User: The target is a DUF2442 domain-containing protein from Selenomonadaceae, possibly just one domain of it. What site does this 63-residue minibinder face?

Target: MRIHPIAVKPLSNYILSVTFSNGEHRHFDVKPYLDIPFFTPLKNMEEFKQVFVNDFTVEWKNGRDIAPHELYDGSVSAPTSV

Starting binder: GLPVRVEVSPSGRRFWLYDAETDRFLASFKGVDSPEEARRLFRAEGFPESALRAFLEVRRRVQ

The predicted pose of the binder on its target:
């Protein structure tokens, strides 16, 4: 187990701002997951915002999570270019 | 039973469900304590019985 999230913050438009154990700051777009029936409840912004880091990935209060490999591989470096 | 692939966390307490053909992430479950609870969750989420069967086999193996 190497790279894992250490902090997460919900942003607008279903984006998660994630800080990883290697020091990277990345954005993860949850919108593609909202088309998966299991994840439809996260379309509710109040549910979406209740996200936190567990020992190895991000998890929502309703018990849903993103598989660890999906989180890092599906994220992009936080926008730093103007 | 091949529609899904199931991964288990090191502790055995968390499960990740993927489409077996596309490897697309489908669902995650925490602390499913009984086969009946699993059936209820899978039906509520609209998964087919074949996916439930695959999940229960993996869960049984790690108990």
């Amino acid at each position: 187990m190497r790279i894992h999230p250490i902090a997460v913050k919900p942003l607008s438009n279903y984006i998660l701002s994630v800080t990883f154990s290697n020091g990277e700051h990345r954005h993860f777009d949850v919108k593609p997951y909202l088309d998966i029936p299991f994840f439809t409840p996260l379309k509710n912004m109040e549910e979406f915002k209740q996200v936190f880091v567990n020992d190895f990935t991000v998890e929502w209060k309703n018990g849903r999570d993103i598989a660890p490999h999906e989180l890092y591989d599906g994220s992009v470096s936080a926008p730093t270019s103007v | 039973g091949l529609p899904v692939r199931v991964e288990v966390s090191p502790s055995g307490r968390r499960f990740w469900l993927y489409d077996a053909e596309t490897d697309r992430f489908l669902a995650s479950f925490k602390g499913v304590d009984s086969p009946e609870e699993a059936r209820r969750l899978f039906r509520a989420e609209g998964f087919p019985e074949s996916a439930l069967r695959a999940f229960l086999e993996v869960r049984r193996r790690v108990q």

Reply: The target site combines hydrophobic side chains, including Tyr33, Phe38, Phe39 and Phe56, with acidic Glu59 and Glu70 and a loop running from Gly63 through Asp65 to Ala67. The binder meets it mainly with its second and third strands. All structures and binding effects here are computed estimates, with no experimental test behind them.

User: How does the substitution A27Q fare?

Reply: It comes out behind the starting design in the prediction. Ala27, on binder strand 3, rests against the target's Phe38. Glutamine may be too large there, but the candidate has no reliable pose to confirm that.

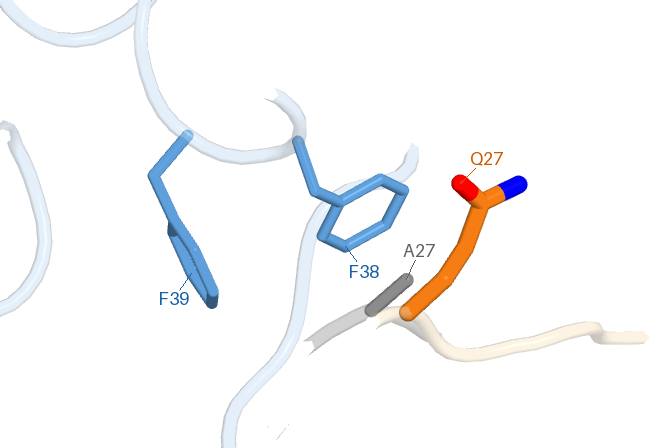
Binder substitution A27Q near target Phe38 and Phe39, with the old side chain gray, the new one orange and target residues blue. The close-ups each come from a single predicted structure, whose polar contacts are dashed; the discussion ignores those that don't recur across predictions.

User: What about R14P with E45D?

Reply: The pair is predicted to be deleterious. Binder Arg14, on strand 2, forms salt bridges with target Glu59 and Asp65, while Glu45, on binder helix 1, pairs with target Arg64 and touches Phe38. Proline removes a charge and can disrupt a strand, and aspartate shortens the reach. Either could matter, and the candidate's placement is uncertain.

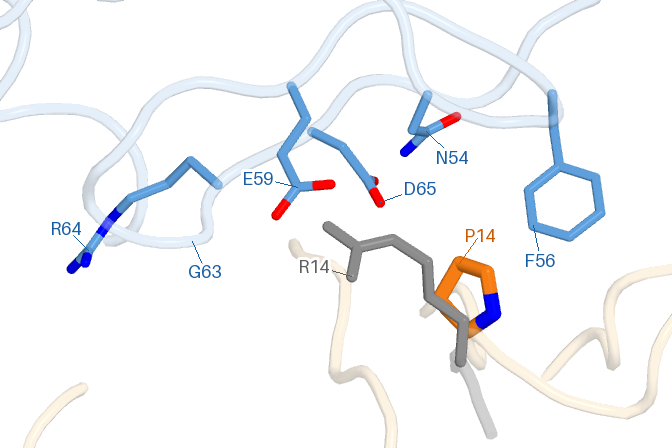
Binder substitution R14P near target Phe56, Glu59, Gly63 and Asp65.

User: And K30L?

Reply: This candidate falls behind in the prediction and cannot be placed confidently. Lys30, on binder strand 3, makes a salt bridge with target Glu59. Leucine cannot, which may explain the setback.

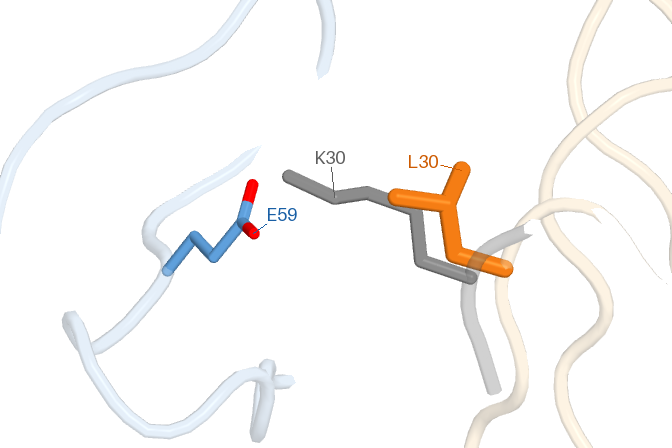
Binder substitution K30L beside target Glu59.

User: What do Y18E and F25R do together?

Reply: They are predicted to be deleterious. Tyr18, on binder strand 2, lies against target Glu70, and Phe25, on binder strand 3, contacts target Tyr33, Phe39 and the Asp65 loop. Both rings give way to charged groups, but their effects cannot be separated, and no dependable pose emerges.

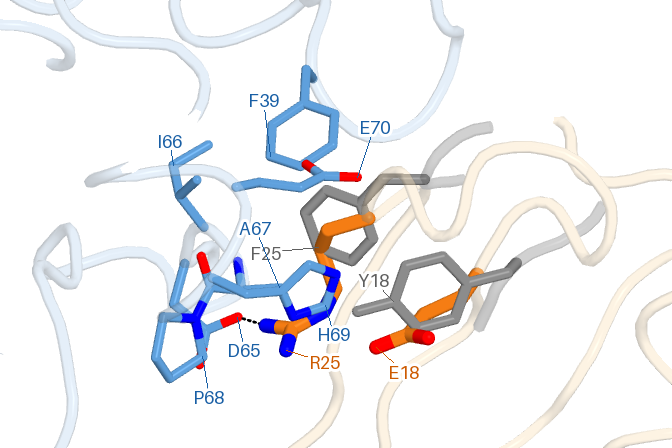
Binder substitutions Y18E and F25R near target Phe39, Asp65, Ala67 and Glu70.

User: What happens with F29L?

Reply: It is predicted to be neutral, so the starting design remains the incumbent. Phe29, on binder strand 3, only grazes target Phe38, and leucine makes no lasting contact. Binder Tyr18 gains a hydrogen bond to target Glu70, without a net benefit.

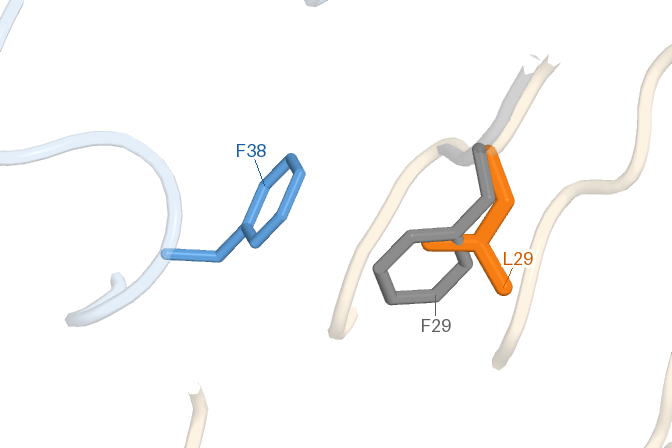
Binder substitution F29L beside target Phe38.

User: How about W16L?

Reply: It comes out behind in the prediction. Trp16, on binder strand 2, hydrogen-bonds to target Asp65 and covers Ala67 and Pro68. Leucine lacks both the donor and the broad ring, a plausible reason, though its own contacts are unresolved.

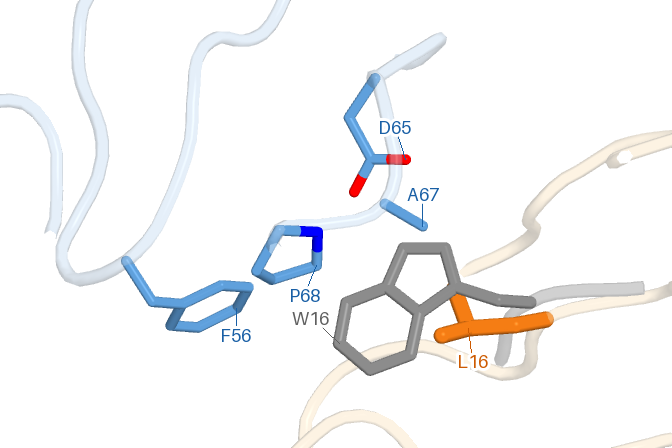
Binder substitution W16L, laid onto the earlier design's pose, near target Phe56, Asp65, Ala67 and Pro68.

User: And A27F?

Reply: The substitution is predicted to be deleterious, with no trustworthy pose. Since polar glutamine and aromatic phenylalanine both trail alanine, space against target Phe38 is probably limited.

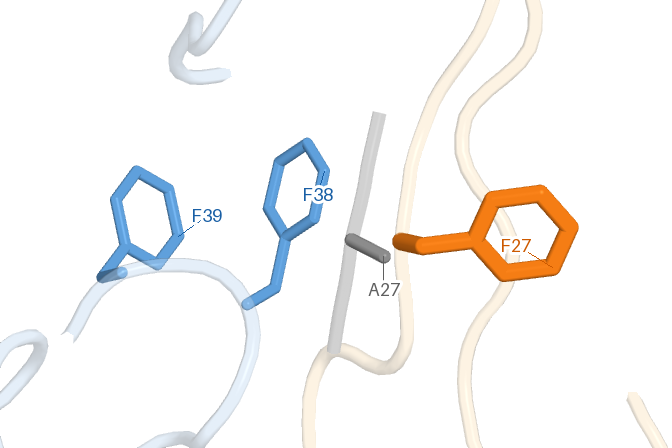
Binder substitution A27F near target Phe38 and Phe39.

User: What does S28N do?

Reply: It comes out ahead in the prediction and becomes the incumbent. Ser28, on binder strand 3, hydrogen-bonds to the side chain and backbone of target Asp65. Asparagine keeps the backbone bond, adds another to the target's Gly63 backbone, and nestles against Phe38, Arg64 and Asp65. Its longer amide seems to reach more of the loop. Elsewhere, binder Tyr18 gains a hydrogen bond to target Glu70.

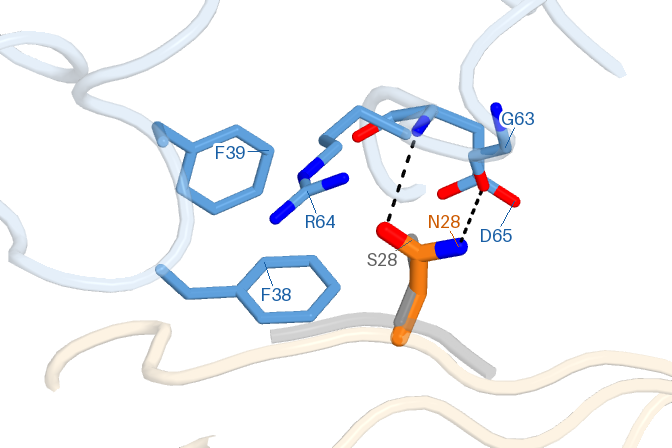
Binder substitution S28N near target Phe38, Gly63, Arg64 and Asp65.

User: How does F25Q fare on that background?

Reply: It comes out far ahead in the prediction and joins Asn28 in the incumbent. Like phenylalanine, glutamine contacts target Tyr33 and Phe39, but it also reaches Ile66 and Ala67. It hydrogen-bonds to the target backbone at Asp65 and Ala67 and to the Asp65 side chain, while its own backbone bonds to Glu70. The amide apparently satisfies polar groups that a phenyl ring cannot. The gain comes even though binder Arg14 loses its salt bridge to target Asp65, and binder Tyr18 its bond to target Glu70.

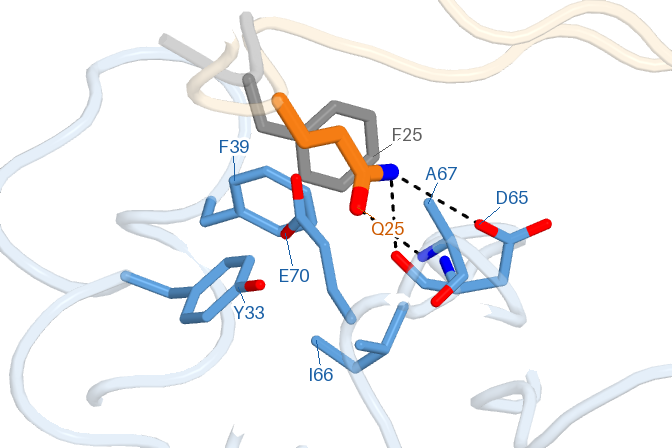
Binder substitution F25Q near target Tyr33, Phe39, Asp65 and Ala67.

User: What about E7Y with N28S?

Reply: This candidate lands far behind the incumbent in the prediction. Glu7, on binder strand 1, hardly reaches target His69, and tyrosine finds no stable partner. Binder Ser28 gives up asparagine's packing and its bond to target Gly63, and binder Gln25 loses contacts too. The earlier S28N result makes the reversal the likelier cause, though E7Y may contribute.

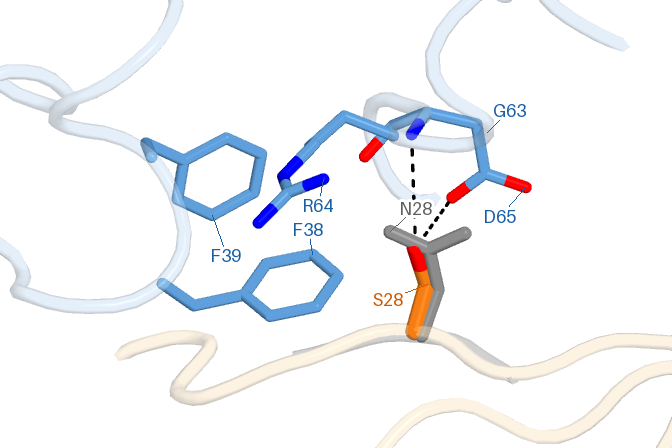
Binder substitution N28S near target Phe38, Gly63, Arg64 and Asp65.

User: And W16R with D23N?

Reply: Together they are predicted to be deleterious. Binder Arg16 forms a salt bridge with target Asp65 and still touches Ala67, but loses tryptophan's packing against Asp65 and Pro68. Position 23, on binder strand 3, merely brushes target Glu70 either way. Losing the ring is a reasonable explanation, consistent with W16L, but is not isolated here.

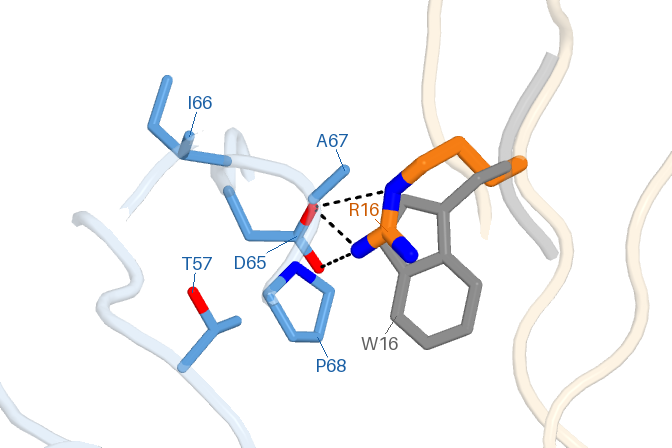
Binder substitution W16R near target Asp65, Ala67 and Pro68.

User: How do N28S and E45D fare together?

Reply: They are predicted to be strongly deleterious. Binder Ser28 retains only a hydrogen bond to the side chain of target Asp65, and the shorter binder Asp45 nearly loses touch with target Phe38. Both substitutions reduce packing on that ring, so they may share the cost.

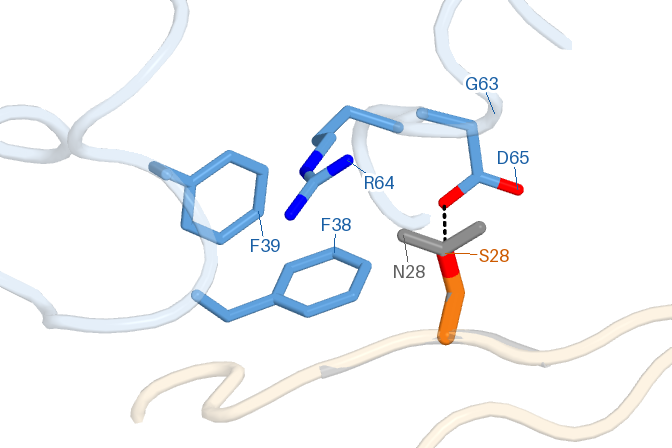
Binder substitution N28S with target Phe38, Phe39, Gly63 and Asp65.

User: What about S11D with Y18F?

Reply: The pair is predicted to be beneficial, and both enter the incumbent. Ser11, in a binder loop, has no persistent contact, whereas aspartate lies against target Phe56. Binder Phe18 keeps tyrosine's contacts with target Ala67 and His69 and adds Glu70. Binder Arg14 also gains contact with target Asn54, while binder Gln25 loses its bond to the target's Asp65 side chain. Broader packing may explain the gain, but neither substitution can be credited alone.

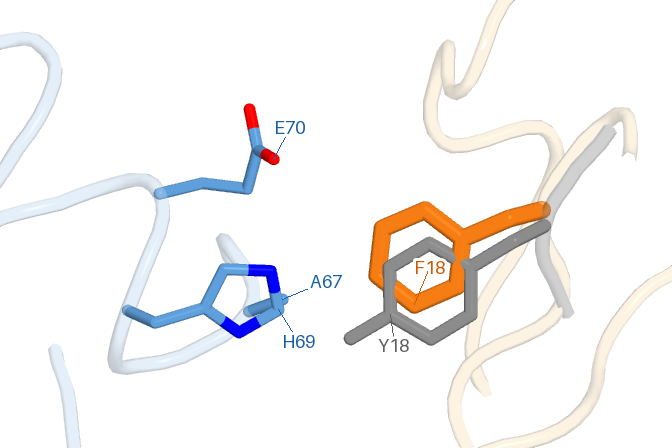
Binder substitution Y18F near target Ala67, His69 and Glu70.

User: What happens with R14L and L26M?

Reply: This candidate comes out behind in the prediction. Binder Leu14 still meets target Phe56, but loses arginine's contact with Asn54 and salt bridge to Glu59. Binder Asp11 also ends up near the like-charged target Asp55. Position 26, on binder strand 3, only skims target Ile36, Phe38 and Phe39 before and after. Poorer charge matching is a plausible cause, though methionine may matter too.

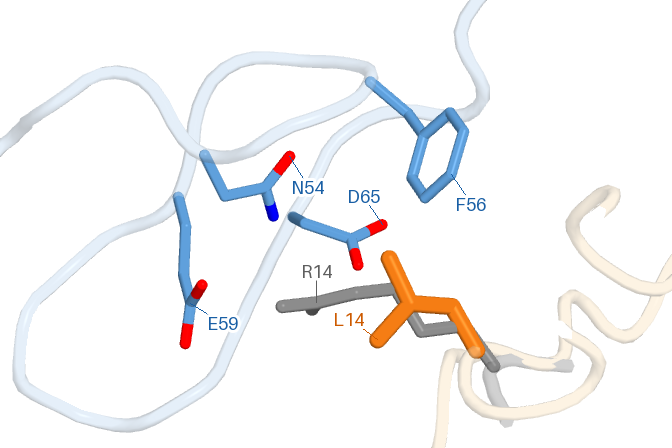
Binder substitution R14L near target Asn54, Phe56, Glu59 and Asp65.

User: And R24E with N28S?

Reply: They come out far behind in the prediction. On binder strand 3, Glu24 keeps arginine's contact with target Ile36 but loses its hydrogen bond to the Pro32 backbone. Binder Ser28 lacks asparagine's bonds to the target backbone, and binder Ala27 and Glu45 slip off target Phe38. Every candidate restoring serine fares very poorly, which points to N28S, although each carries another substitution.

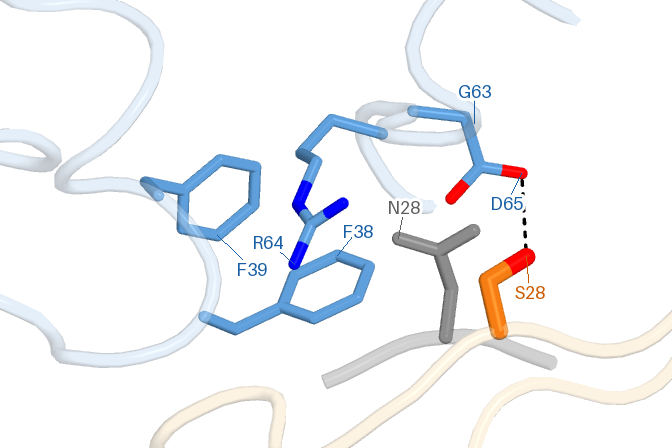
Binder substitution N28S beside target Phe38, Gly63, Arg64 and Asp65.

User: What does L26H do?

Reply: It is predicted to be strongly deleterious. Histidine, like leucine, makes only marginal contact with target Ile36, Phe38 and Phe39. Binder Phe18 loses its contact with target Glu70, but the contacts do not explain so large a drop.

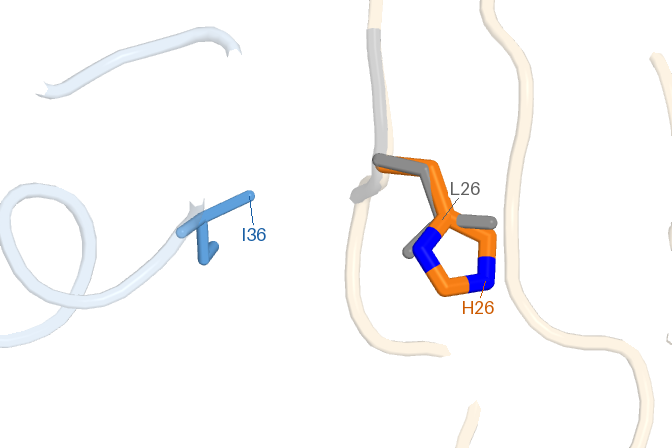
Binder substitution L26H beside target Ile36.

User: How about A54T?

Reply: It comes out level in the prediction, and the incumbent stays. Position 54 is on binder helix 2, where neither alanine nor threonine consistently touches the target.

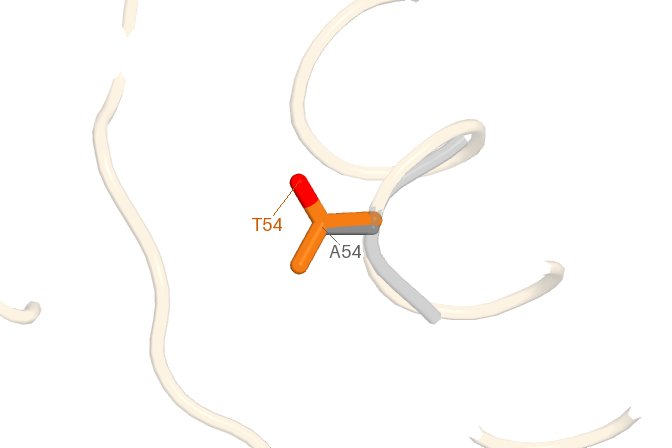
Binder substitution A54T, with no target residue close enough to draw.

User: Which design is best overall?

Reply: The incumbent carrying S11D, Y18F, F25Q and S28N. It comes out far ahead of the start in the prediction, with a confidently modeled interface.

Final binder: GLPVRVEVSPDGRRFWLFDAETDRQLANFKGVDSPEEARRLFRAEGFPESALRAFLEVRRRVQ

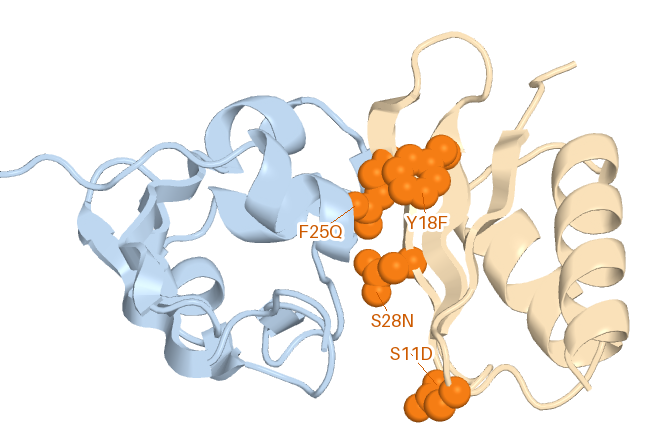
The whole final complex, with the target pale blue, the binder pale orange and side chains that differ from the start as orange spheres.

User: What does this target want from a binder?

Reply: Above all, the predictions favor amides at binder positions 25 and 28. Gln25 and Asn28 hydrogen-bond to the backbone of the target's Gly63 to Ala67 loop while packing against its neighboring aromatic residues.

Around them, the predictions favor binder Trp16 over target Asp65, Ala67 and Pro68, and a small binder Ala27 against target Phe38. Positive charge toward target Glu59 also appears useful, from binder Arg14 and, in the starting design, Lys30. Support for binder Asp11 at target Phe56, binder Phe18 at target His69 and Glu70, binder Arg24 at target Pro32, and binder Glu45 at target Phe38 comes only from paired substitutions.

In the binder, the predictions argue against enlarging Ala27, returning to serine at 28, replacing Trp16, removing those positive charges, or placing histidine at 26, however peripheral that position looks.